The target was a methylmalonyl-CoA/ethylmalonyl-CoA epimerase/glyoxylase I family protein from Persephonella, possibly just one domain of it: MEFNVHHIAISVSDINKAVEFYSYFGFREVVDFTAGDNSFRIKHLKSGDFIIELFWFRDRVKTEKKELWEDLKINGYRHIAFKVNDIHKALEKLKQDGIAEEDTEVSTGKTGILYFFVKDPDGNFVEIVQDNRNL

The starting design was a 65-residue minibinder: GKMSALALSILVARLIRLLGDKGTRKRYRKRLMAARYEDDELDEIMRELRKYVSPETIERVARSN

Predicted structure:
Amino acid sequence: MEFNVHHIAISVSDINKAVEFYSYFGFREVVDFTAGDNSFRIKHLKSGDFIIELFWFRDRVKTEKKELWEDLKINGYRHIAFKVNDIHKALEKLKQDGIAEEDTEVSTGKTGILYFFVKDPDGNFVEIVQDNRNL
Amino acid sequence: GKMSALALSILVARLIRLLGDKGTRKRYRKRLMAARYEDDELDEIMRELRKYVSPETIERVARSN
């Protein structure tokens, strides 16, 4: 029996702005569902074989956002990562487009990857990685 | 038609980088990062930026966006 990665879910406050944000990274909307009473909405965004499942709930719960290192200490799913071939070119583009803060720097992870983080419209962390390891 | 919120945010970000005065760039960038997904504030920032950059520059940057 083989299991393959299919999707991750992200609960968002504004589903249209979330679609726009993740479309910047190459995702395209392929599914849109709205509950009959408009109490919730689901969209699927696809890039290659991977899906982001967006949830919007009328009665959604807002959470306090923390700095990255503090956020990483919270149990649960933390962030999604997108891989790039040239992280320095990616950082310059994301700074130019206002997606990354001007003082964002590429870091070397303890596990040997190059990375930096940006935030989606709800303040969720999104990691950009360059992974040249032979794993 | 109406430019999407993300497309407007990217345009604003690129125009801010063209401002000559460092203090002015820093002030507008802070506003942008706080409100880059808020249509009304982006429109206000864009209106103010027209005082610093020519319509020709705005069109050129928008075409590359």
């Amino acid at each position: 029996m083989e299991f393959n990665v299919h999707h991750i879910a992200i609960s968002v406050s504004d589903i249209n702005k979330a679609v726009e944000f993740y479309s910047y990274f190459g995702f395209r909307e392929v599914v849109d569902f709205t509950a009959g009473d408009n109490s919730f909405r689901i969209k699927h965004l696809k890039s290659g074989d991977f899906i982001i499942e967006l949830f919007w709930f009328r009665d959604r719960v807002k959470t306090e956002k923390k700095e990255l290192w503090e956020d990483l200490k919270i149990n649960g799913y933390r962030h999604i990562a997108f891989k790039v071939n040239d992280i320095h070119k990616a950082l310059e583009k994301l700074k130019q487009d206002g997606i990354a803060e001007e003082d964002t720097e590429v870091s070397t992870g303890k596990t040997g990857i190059l990375y930096f983080f940006v935030k989606d419209p709800d303040g969720n962390f999104v990691e950009i990685v360059q992974d040249n390891r032979n794993l | 038609g109406k430019m999407s919120a993300l497309a407007l945010s990217i345009l604003v970000a690129r125009l801010i980088r063209l401002l000559g005065d460092k203090g002015t760039r820093k002030r507008y960038r802070k506003r942008l990062m706080a409100a880059r997904y808020e249509d009304d504030e982006l429109d206000e920032i864009m209106r103010e930026l027209r005082k610093y950059v020519s319509p020709e520059t705005i069109e050129r940057v928008a075409r590359s966006n």

The site combined two helical stretches of the target, K17 to Y24 and K93 to D97, with loops around E101 and P121. Binder helix 1 laid L6 and I10 against target Y24, helix 2 met the acidic E101 and E102, and the following loop set Y37 against target F21 and P121. Every structure and outcome here was computed, and none was measured.

The first mutant, R29S/R47A, scored above the start. In helix 2, R29 had formed a salt bridge with target E102 and a hydrogen bond to the A100 backbone, whereas serine only grazed E102. Position 47, in helix 3, had no lasting contact either way. Elsewhere, binder A5 and E38 picked up target K17, so a small repositioning may have repaid the loss. This became the working design.

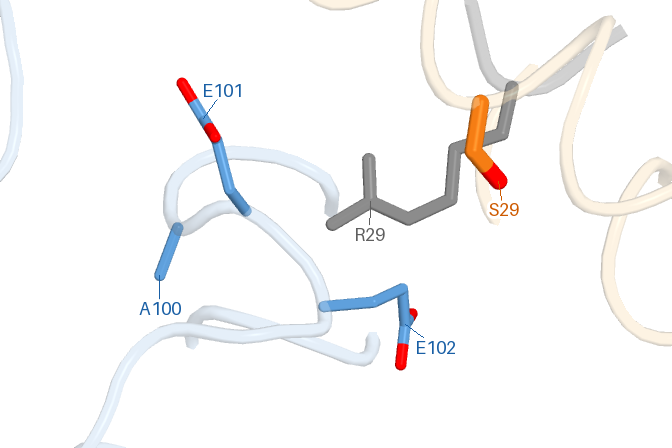
R29S beside target A100, E101 and E102, with the old side chain gray, the new one orange and target residues blue. These views use one predicted model apiece and draw its polar contacts as dashes; the text counts only contacts that most of the models share.

With K30R, computed binding went down sharply, and the binder could no longer be placed reliably. This helix 2 lysine had made no regular contact with the target, and arginine kept its charge, so the contacts offered no explanation.

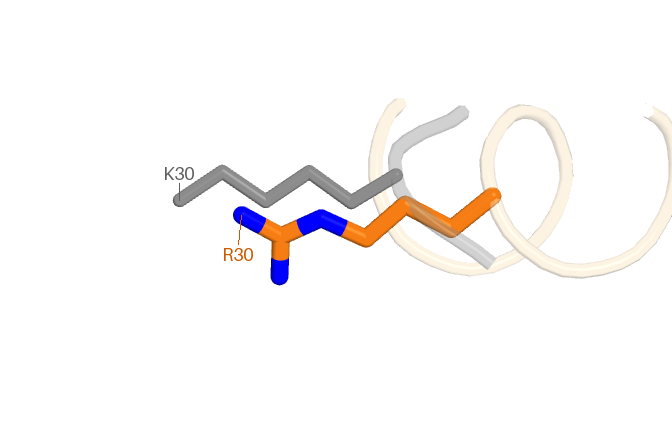
K30R, with no target residue near enough to draw.

A5P/S29Q was predicted to destabilize the complex. Glutamine rested against target E102, but proline in helix 1 gave up alanine's contact with target K17. Binder Y37 also left F21, and D39 lost its salt bridge to K17. Proline, lacking a backbone NH, may have disturbed that end of the interface.

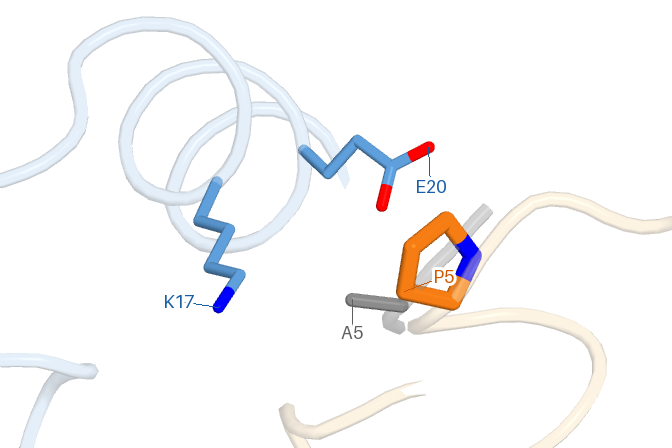
A5P near target K17 and E20.

M33K/K51G scored far below the working design, with no dependable binding position. M33, in helix 2, had lain against target G98, A100 and E101, while K51 had no stable partner on the target. Glycine might have loosened helix 3, but the two effects could not be separated.

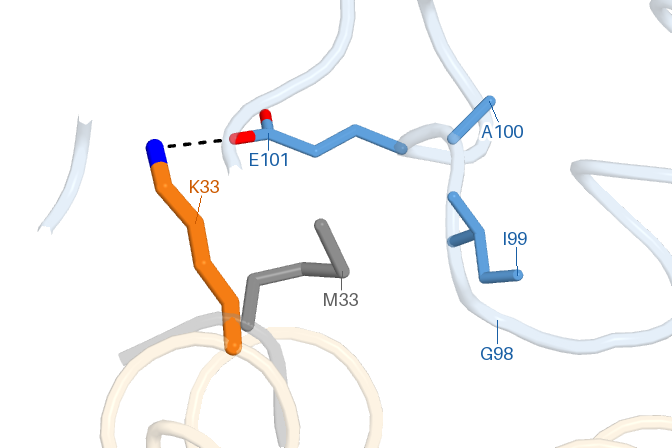
M33K with target G98, I99, A100 and E101.

S4G/R17N/Y37E was expected to hurt badly and left the binder's placement uncertain. Binder S4 had only brushed target E20, but R17 had paired with target E102 and Y37 had covered F21 and P121. Losing either the charge pair or the aromatic ring could have mattered.

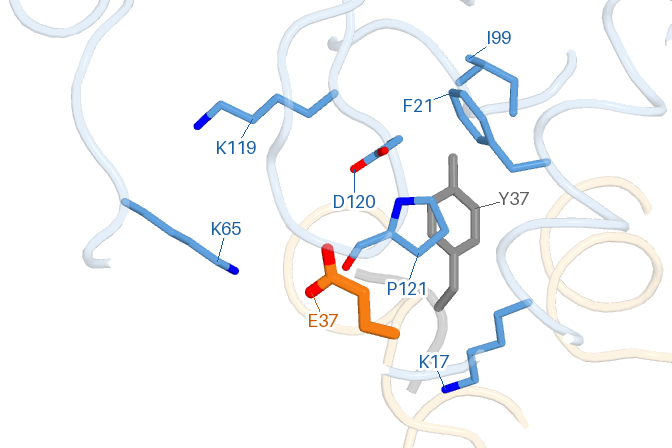
Y37E among target residues including K17, F21 and P121.

Computed binding also went down steeply for R36G/D39E/E41I, which yielded no trustworthy complex. Glycine removed a loop side chain that had rested on target P121, D122 and G123. In helix 3, D39E lengthened the acid paired with target K17, while E41 had no persistent contact. No single cause stood out.

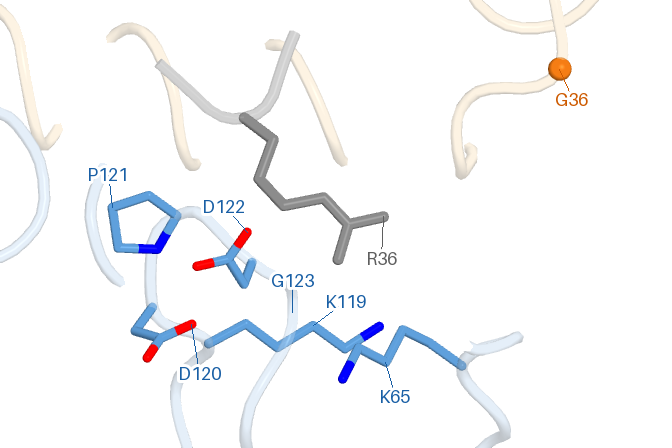
R36G laid onto the earlier design's pose, near target K119 through G123.

M33K/D43R scored below the working design. Lysine formed a salt bridge with target E101 but gave up methionine's contacts with G98 and A100. Position 43, in helix 3, stayed clear of the target, yet binder A5 and D39 both lost target K17. Perhaps the charge reversal near D39 outweighed the new pairing.

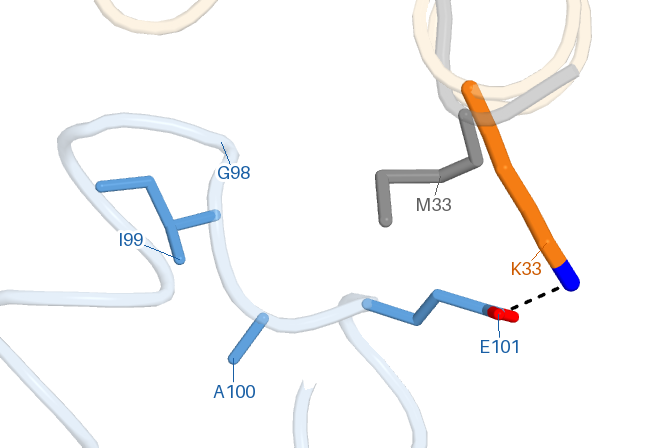
M33K beside target G98 through E101.

S9R was predicted to stabilize the complex. In helix 1, serine had scarcely reached target D97, whereas the longer arginine hydrogen-bonded to the backbone of G98. That suited the end of a target helix, where carbonyls tend to be exposed. Binder S4 also gained a hydrogen bond to target E20, although the R36 contact with P121 and the E38 bridge to K17 lapsed. R9 joined the working design.

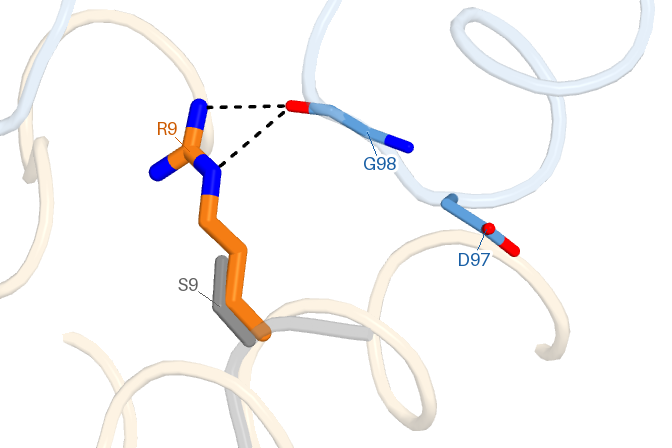
S9R with target D97 and G98.

Computed binding went up with S29Q/M33K, and both mutations were carried forward. Glutamine settled against target E102, and lysine traded methionine's G98 contact for a salt bridge with E101. Long polar side chains seemed to suit this acidic loop. Each mutation had appeared earlier in a losing mutant, so their companions, or the arrival of R9, probably made the difference.

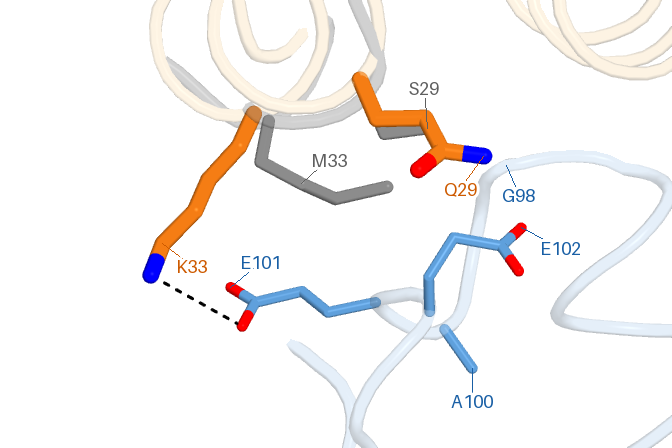
M33K and S29Q facing target G98, A100, E101 and E102.

A5I/R36Y/Y37G was predicted to destabilize the complex severely, and no convincing arrangement emerged. The mutant added bulk beside target K17, removed a binder arginine lying close to the like-charged target K62, and stripped the ring from F21 and P121. A tyrosine one position earlier did not rescue it.

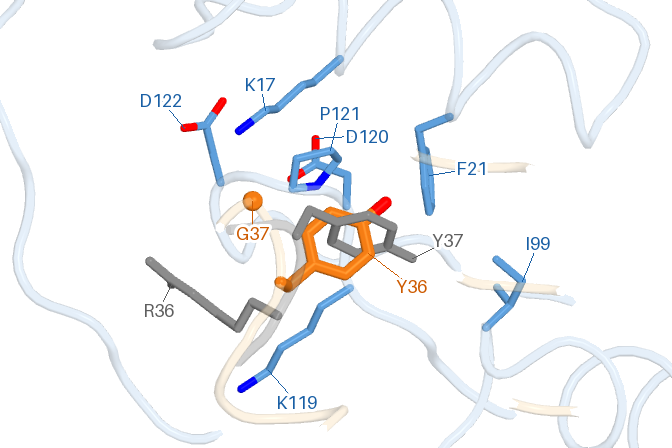
R36Y and Y37G near target K17, F21 and K119 through D122.

A5H alone scored far below the working design. Histidine still touched target K17, and both it and binder L6 gained backbone hydrogen bonds with E20. However, binder D39 lost its salt bridge to K17. The ring may have crowded that lysine, and the added bonds did not compensate.

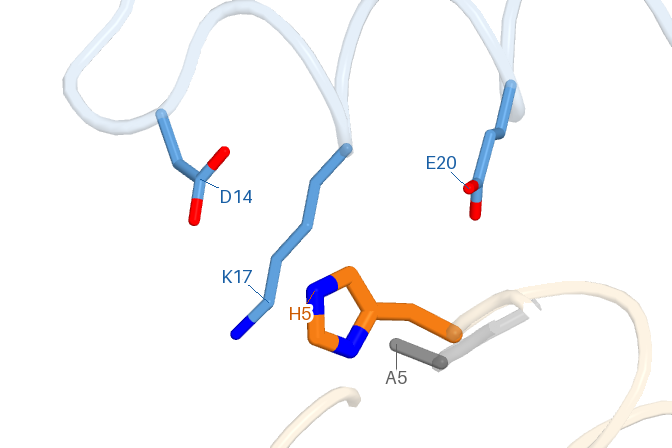
A5H with target D14, K17 and E20.

For Y37I, computed binding went down a long way, leaving no reliable docking. Tyrosine had made a backbone hydrogen bond with target K17 while lying against F21 and P121. Isoleucine was hydrophobic too, so the site apparently needed more, most likely the reach and flat face of the ring.

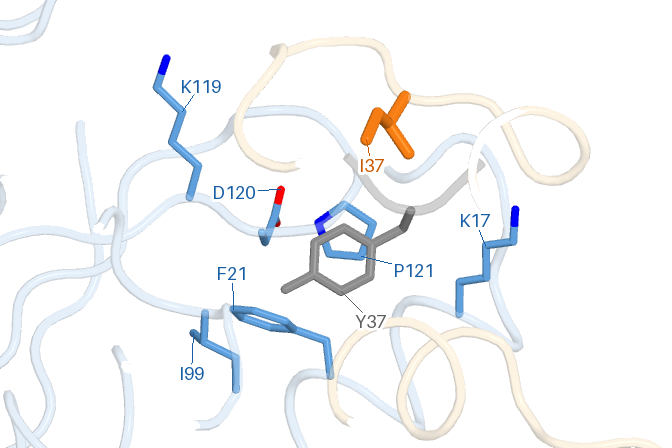
Y37I laid onto the earlier design's pose, near target K17, F21 and P121.

K22E/E41A/N65D was expected to help, and it became the working design. These positions, in helix 2, helix 3 and the binder's tail, held no steady contact before or after. The contacts therefore could not explain the gain, though a change in overall charge or folding was possible.

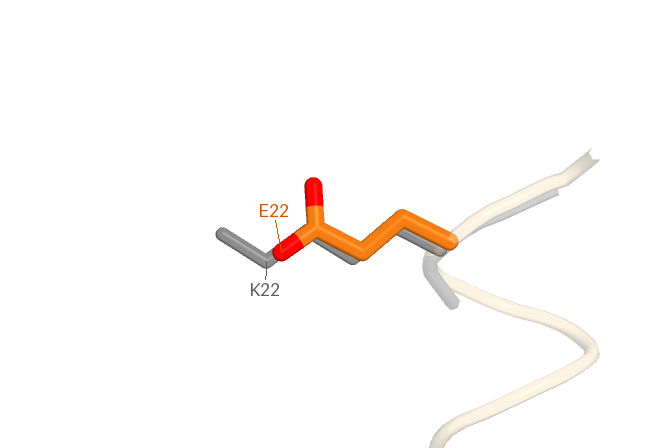
K22E, with no target residue within drawing range.

I10L/K33E/R36K scored well below that design, by a large margin. Leucine kept target D97 but lost Y24, as did binder L6. Glutamate replaced the salt bridge to target E101 with a like-charge encounter, and lysine dropped R36's hydrogen bond to the P121 backbone. Any of these could have contributed.

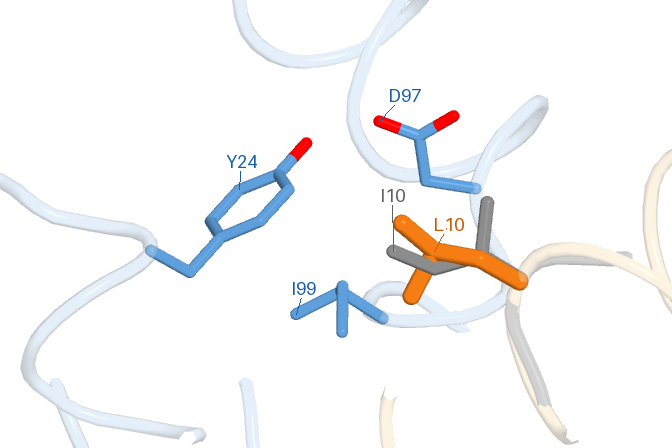
I10L beside target Y24, D97 and I99.

L6E/K33R/Y37M was expected to hurt greatly, and the binder found no credible position. Glutamate brought an acid to where leucine had met target E20 and Y24, and methionine removed the ring from F21 and P121. K33R preserved the positive charge facing target E101, making it the least likely culprit.

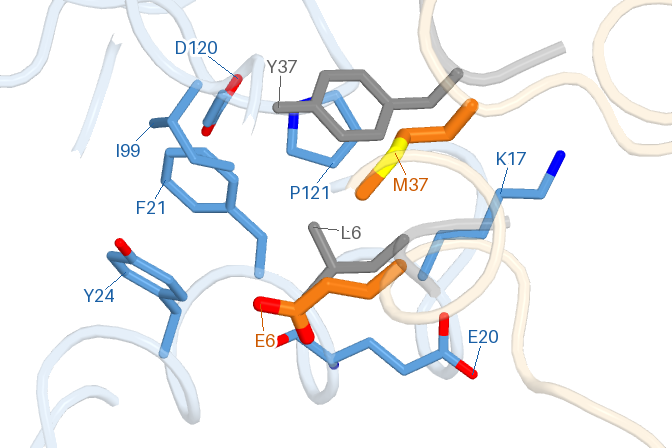
Y37M and L6E among target residues including E20, F21, Y24 and P121.

With R17M/K33E/E38Q, computed binding went down. Methionine lost arginine's salt bridge to target E102 and its contact with Q96, while E33 sat near the acidic target E101 and D103. Binder position 38 only skimmed target K17 in either form. Poorer charge matching at the acidic loop was the likeliest reason.

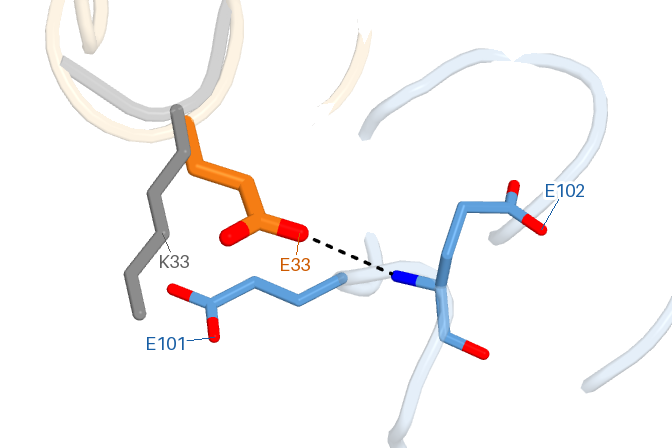
K33E next to target E101 and E102.

The best design overall was thus the one completed by K22E/E41A/N65D. It scored far above the start, had a confidently predicted interface, and differed by S9R/K22E/R29Q/M33K/E41A/R47A/N65D.

Its sequence was: GKMSALALRILVARLIRLLGDEGTRKRYQKRLKAARYEDDALDEIMAELRKYVSPETIERVARSD

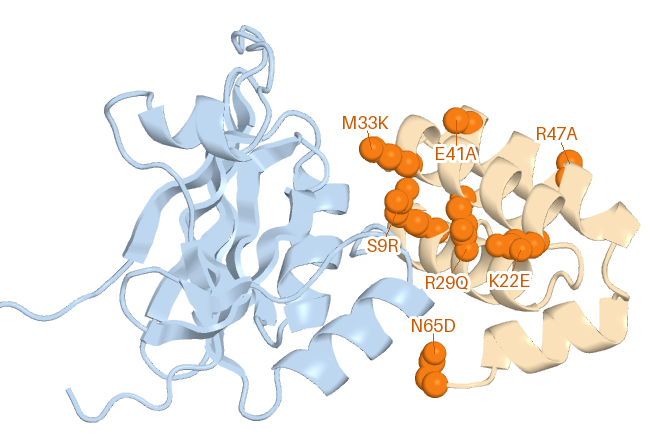
The whole final complex, with the target pale blue, the binder pale orange and side chains that differ from the start as orange spheres.

So what did this target want? The predictions favored tyrosine at binder position 37, against target F21 and P121, and the hydrophobic L6 and I10 over target Y24. They favored a small residue at 5, with room for binder D39 to pair with target K17. On the acidic side, they favored R9 reaching the target's G98 backbone, and binder R14, R17 and K33 pairing with target D97, E102 and E101 respectively, with Q29 alongside E102. Of these preferences, only those at 5, 9 and 37 were tested by single mutations.

The predictions argued against replacing Y37, putting bulk or proline at 5, and placing acids at 6 or 33. Mutants that replaced R36 also fared poorly, though always with other mutations present. Even K30R, a conservative swap outside the contacts, was expected to hurt badly, so positions off the interface could not be assumed free to change.